The target is ACR123Cp from Eremothecium.

Target sequence: MTQTKTADYTVSTLGGDDVRLLVTMPVELTASKKVPVSIVVSGRCDGVNEELAATVYGVPYKGSDVVTSVLLDTADNRIRDFGSTFCRVLVKKVGLPCYVSVSSSVGRMLDSGDQLAVIRKALEHLTS

Starting nanobody, numbered sequentially along the chain: QVQLQESGGGLVQAGGSLRLSCAASGSISRFNLVGWYRQAPGKQRELVAHSASGGSANYADSVKGRFTISRDNAKNTVYLQMNSLKPEDTAVYYCNALRLRGSYDIEDYWGQGTQVTVSS

Every structure and every effect on binding described here is computed, not measured.

## Trial 1: L98G

L98G, in the binder's CDR3, comes out behind the starting design, which serves as the reference, in the prediction. Leucine rests against the target's helical residues L116 and R120, whereas glycine has no side chain and only grazes them. The pose shifts: binder N32 slides from target L116 to S112, and binder L47 and H50 lose their packing against target L14 and D114, respectively. The leucine probably helps seat the whole nanobody.

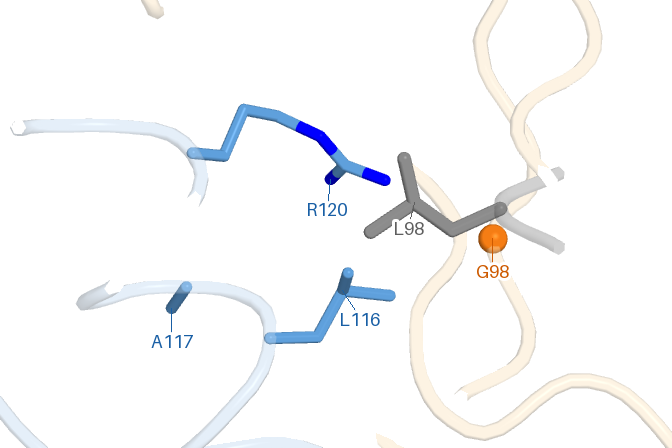
L98G beside target L116, A117 and R120, with the old side chain in gray, the new one in orange and the target's residues in blue. Each close-up shows one of several predicted models, with close polar atoms joined by dashes; the text goes by what most predictions agree on, which may be fewer bonds.

## Trial 2: L98W

Tryptophan at the same position, L98W, is predicted to be harmful. The ring keeps leucine's contacts with target L116 and R120, and binder L100 gains one with target V89. However, binder N58 loses its hydrogen bond to target D111, H50 its packing against D114, and I106 its contact with I119. The extra bulk seems to fit only at the expense of other parts of the interface.

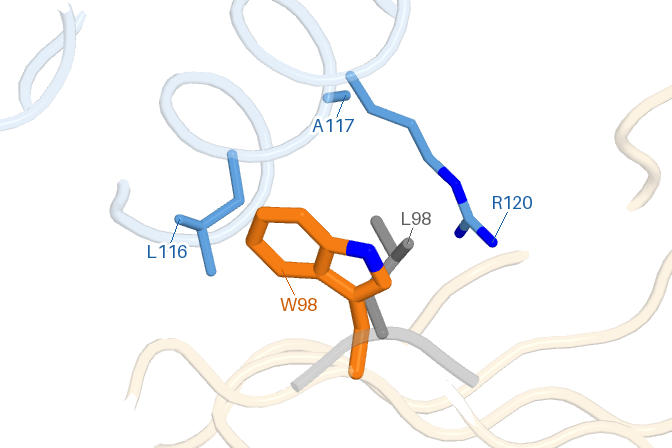
L98W with target L116, A117 and R120.

## Trial 3: D105E

D105E, in CDR3, is predicted to be harmless, with no gain either. Aspartate only brushes the target's K92, and so does glutamate. The longer acid finds no salt bridge to the lysine, and the reference stands.

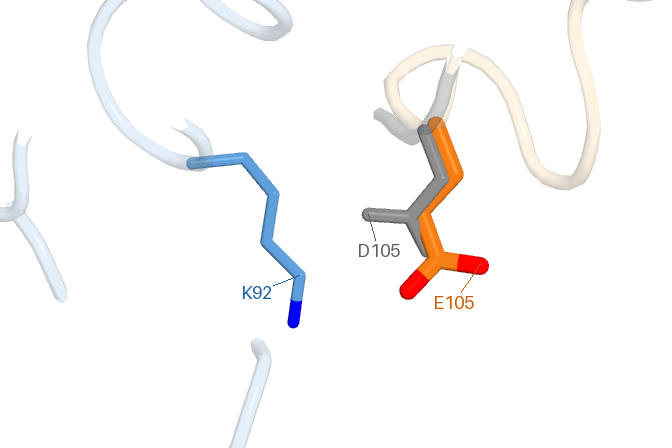
D105E near target K92.

## Trial 4: I106L

The CDR3 edit I106L comes out ahead in the prediction and becomes the reference. Isoleucine lies against target V89 and I119, while leucine lies against I119 and R120. Binder S103 also adds a hydrogen bond to target R88. Leucine branches farther from the backbone than isoleucine, which may suit the helical surface formed by I119 and the aliphatic stem of R120.

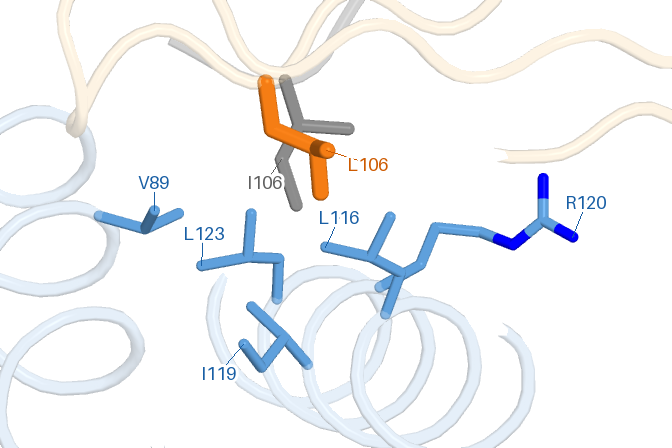
I106L among target V89, L116, I119, R120 and L123.

## Trial 5: Y104N

With Y104N in CDR3, the prediction stays about level, and the edit is not kept. Asparagine meets target R88 and K92 just as tyrosine does, although binder S103 loses its backbone hydrogen bond to R88. These long, flexible target side chains apparently do not need an aromatic partner.

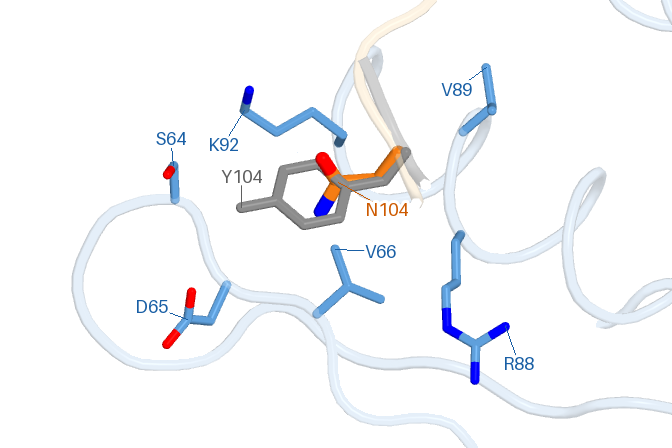
Y104N with target R88, V89, K92 and the stretch from S64 to V66.

## Trial 6: L100W

L100W, also in CDR3, is predicted to be harmless but no improvement, so the reference is unchanged. Leucine only skims target T85 and V89, whereas tryptophan settles against both and against L116. Binder L106 gains contact with target L116, and binder W110 with target R120. In exchange, binder N32 leaves L116 and S103 loses its hydrogen bonds to target R88. The gains and losses may simply cancel.

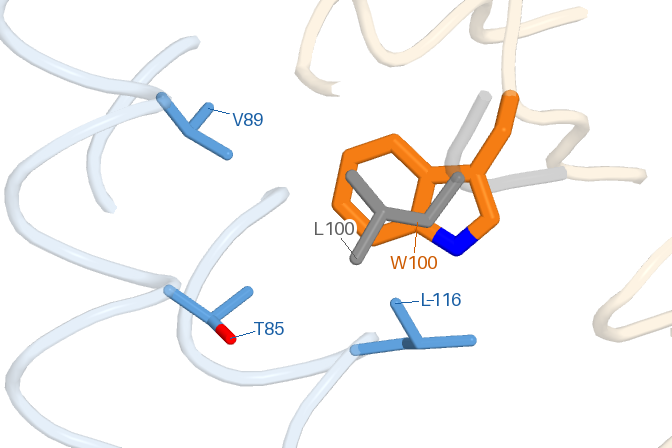
L100W with target T85, V89 and L116.

## Trial 7: D108H

The CDR3 edit D108H comes out far behind in the prediction. In the reference, the aspartate sits against target R120 and forms a salt bridge with it. The histidine variant cannot be placed reliably on the target, so its contacts are unknown. Histidine is larger and mostly neutral, and losing the charge pair is the likeliest cause.

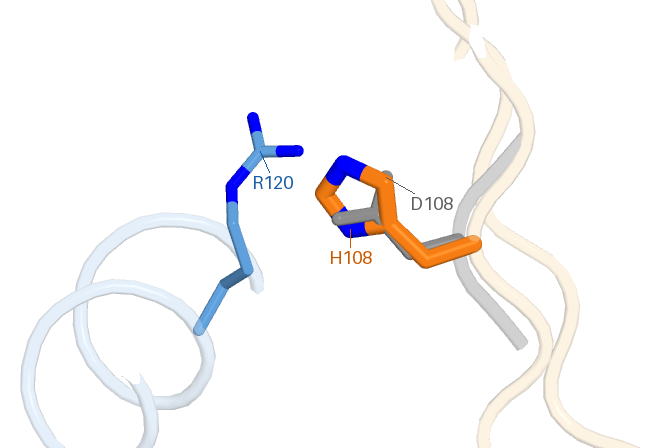
D108H near target R120, with the variant laid onto the earlier design's pose.

## Trial 8: Y104F

Y104F makes no real difference to the prediction and is set aside. Phenylalanine preserves tyrosine's contacts with target R88 and K92. The hydroxyl group appears dispensable, in line with the tolerance for asparagine here.

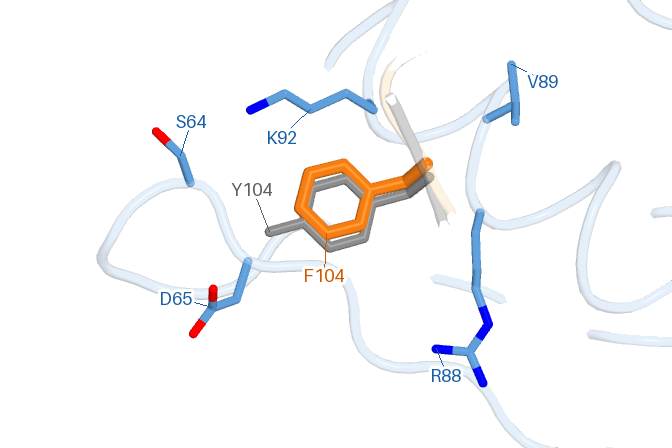
Y104F with target S64, D65, R88, V89 and K92.

## Trial 9: L98F

L98F is predicted to be very harmful. Phenylalanine keeps leucine's contact with target L116 but not with R120. Binder L106 also comes off R120, and S103 loses a hydrogen bond to target R88. A new hydrogen bond from binder S56 to target D111 does not make up the difference. A rigid ring here seems to disturb how CDR3 sits around R120.

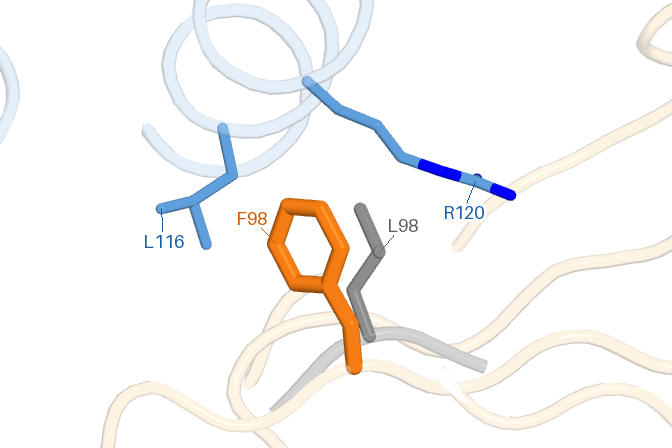
L98F with target L116 and R120.

## Trial 10: N32V

In CDR1, N32V comes out behind in the prediction. Valine retains asparagine's contact with target L116 and adds S112, while binder S103 loses a hydrogen bond to target R88. That bond also disappears in trial 6 without a net cost, so the contacts do not readily explain the result. A nonpolar side chain next to L116 is not automatically an advantage.

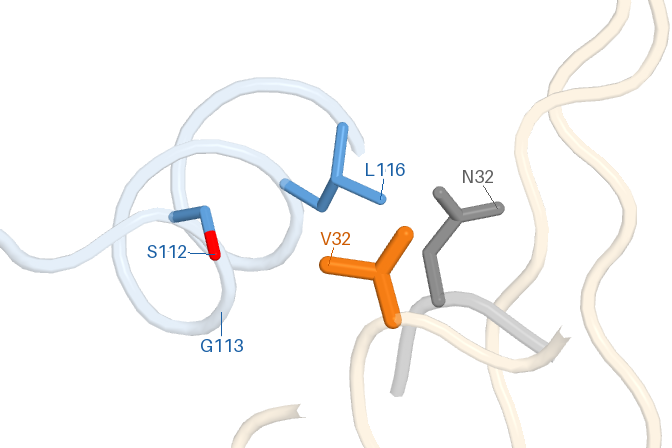
N32V with target S112, G113 and L116.

## Trial 11: L98Y

L98Y falls far behind the reference in the prediction. Tyrosine touches target L116 and R120, as leucine does, and binder Y104 gains contact with target V89. Yet, as with phenylalanine, binder L106 leaves R120 and S103 loses a hydrogen bond to target R88.

Since glycine and all three aromatics fare worse, the site probably needs leucine's intermediate size and aliphatic shape. The penalty does not simply track bulk: tryptophan costs less than the smaller rings, though against an earlier reference.

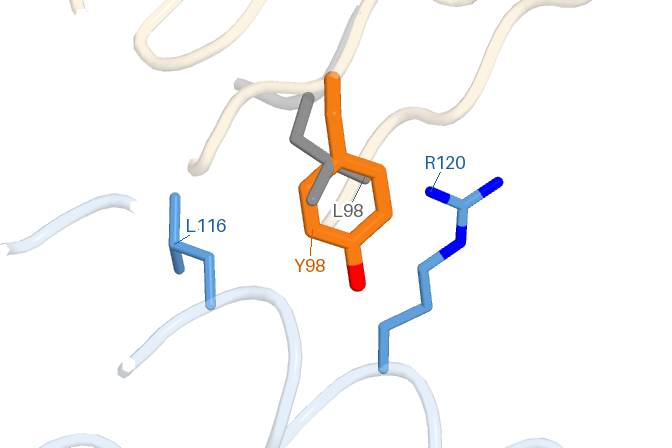
L98Y with target L116 and R120.

## Trial 12: E107L

E107L, in CDR3, is predicted to be helpful and joins I106L in the reference. Neither glutamate nor leucine makes a lasting contact with the target, so the contacts do not explain the gain. An indirect effect on the loop's shape or charge is possible, since the position lies between binder L106 and D108, both of which engage target R120.

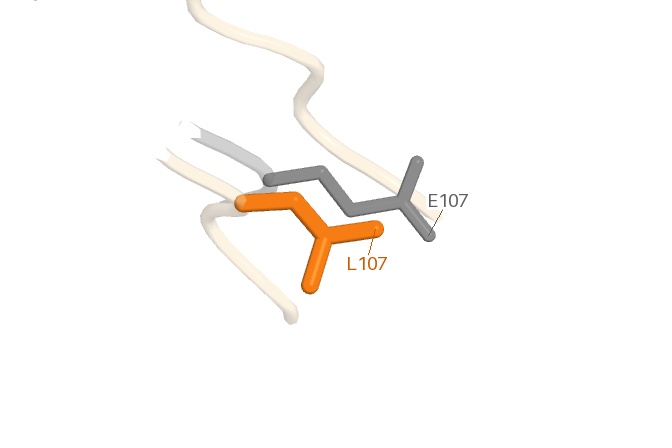
E107L, with no target residue close enough to be drawn.

## Trial 13: Y59L

Y59L, in CDR2, leaves the prediction essentially where it is and is not carried forward. Tyrosine and leucine both make only glancing contact with L14, in a loop of the target. The aromatic ring seems to add little at this edge of the interface.

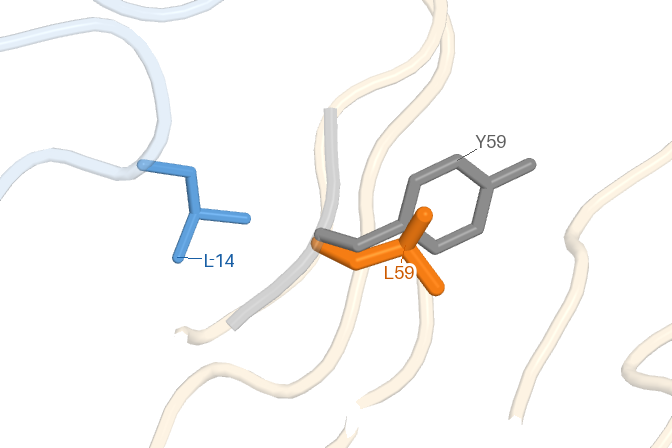
Y59L near target L14.

## Trial 14: Y59F

Y59F is predicted to be harmless, and the reference keeps its tyrosine. Phenylalanine, too, stays at the fringe of target L14. Neither the hydroxyl nor the ring appears to matter much here.

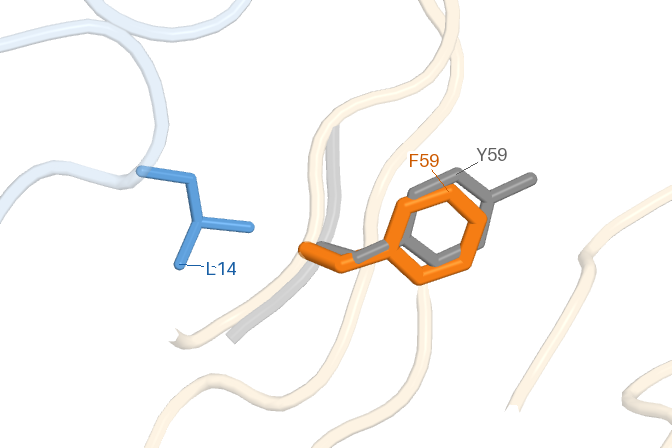
Y59F near target L14.

## Trial 15: N58K

The CDR2 edit N58K comes out ahead in the prediction and enters the reference. Asparagine lies against target L14 and G15. Lysine gives up G15, keeps L14 and forms salt bridges with target D111 and D114. Its shape plausibly suits this spot, with a hydrocarbon stem for the leucine and a positive tip for the acids.

Elsewhere, binder L33 gains contact with target A117, and framework R45 forms a salt bridge with target E124, while binder H50 loses its packing against D114. Some of the benefit may come from these wider adjustments.

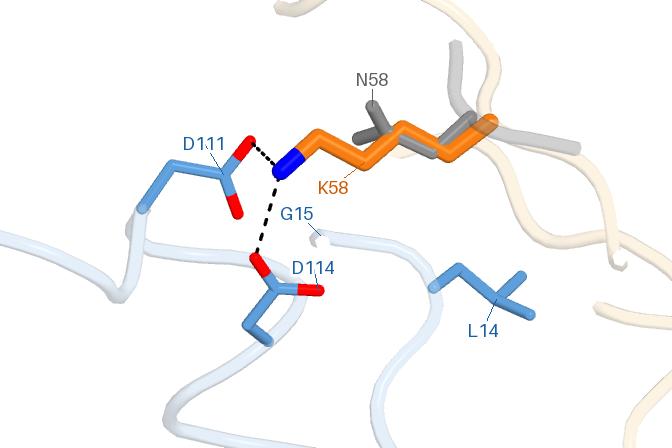
N58K with target L14, G15, D111 and D114.

## Trial 16: Y104G

Y104G is predicted to be harmless, without any advantage, and is not kept. Tyrosine's contacts with target R88 and K92 dwindle to a light touch on those residues and V89. Binder D105 now rests against K92, and binder L106 trades target I119 for L123. Neighbors may compensate, but the similar results for asparagine, phenylalanine and glycine suggest that this side chain contributes little.

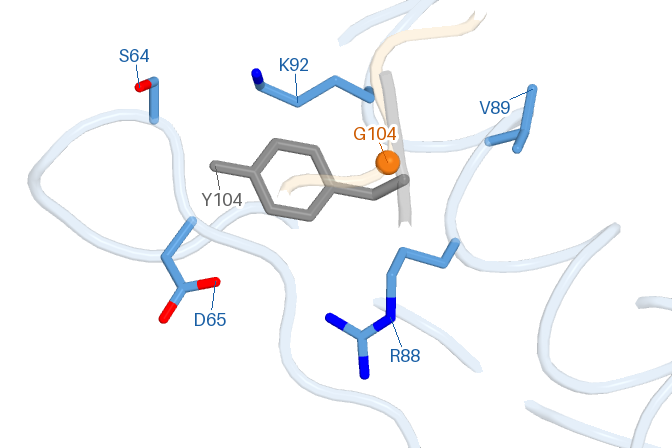
Y104G with target S64, D65, R88, V89 and K92.

## The resulting design

The best design carries N58K, I106L and E107L. It comes out far ahead of the start in the prediction, and its interface is modelled with confidence.

Final sequence: QVQLQESGGGLVQAGGSLRLSCAASGSISRFNLVGWYRQAPGKQRELVAHSASGGSAKYADSVKGRFTISRDNAKNTVYLQMNSLKPEDTAVYYCNALRLRGSYDLLDYWGQGTQVTVSS

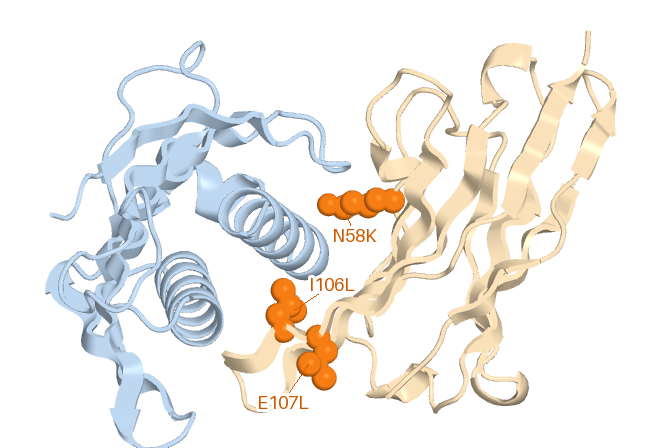
The whole final complex, with the target in pale blue, the binder in pale orange and the side chains that differ from the start as orange spheres.

## What the predictions favor

The interface centers on the target helix bearing L116, I119 and R120. The predictions favor leucine at binder position 98, against L116 and R120, and leucine over isoleucine at 106, which in the final model spans V89, I119 and R120. They favor keeping binder D108 as the acidic partner of R120. Framework Y37 and W110 also meet that arginine, though neither is varied here.

At the target's L14, D111 and D114, the predictions favor a long, positive side chain, supplied by binder K58 alongside the hydrogen bond from H50 to D114. They also prefer leucine to glutamate at binder 107, for reasons the contacts do not reveal.

The edits to avoid, by these predictions, are glycine or an aromatic at 98, histidine in place of the acid at 108, and valine at 32. Binder positions 59, 100, 104 and 105 tolerate the substitutions tried without benefiting from them. Added contact alone is a poor guide on this target, because a larger side chain can gain neighbors while costing contacts elsewhere.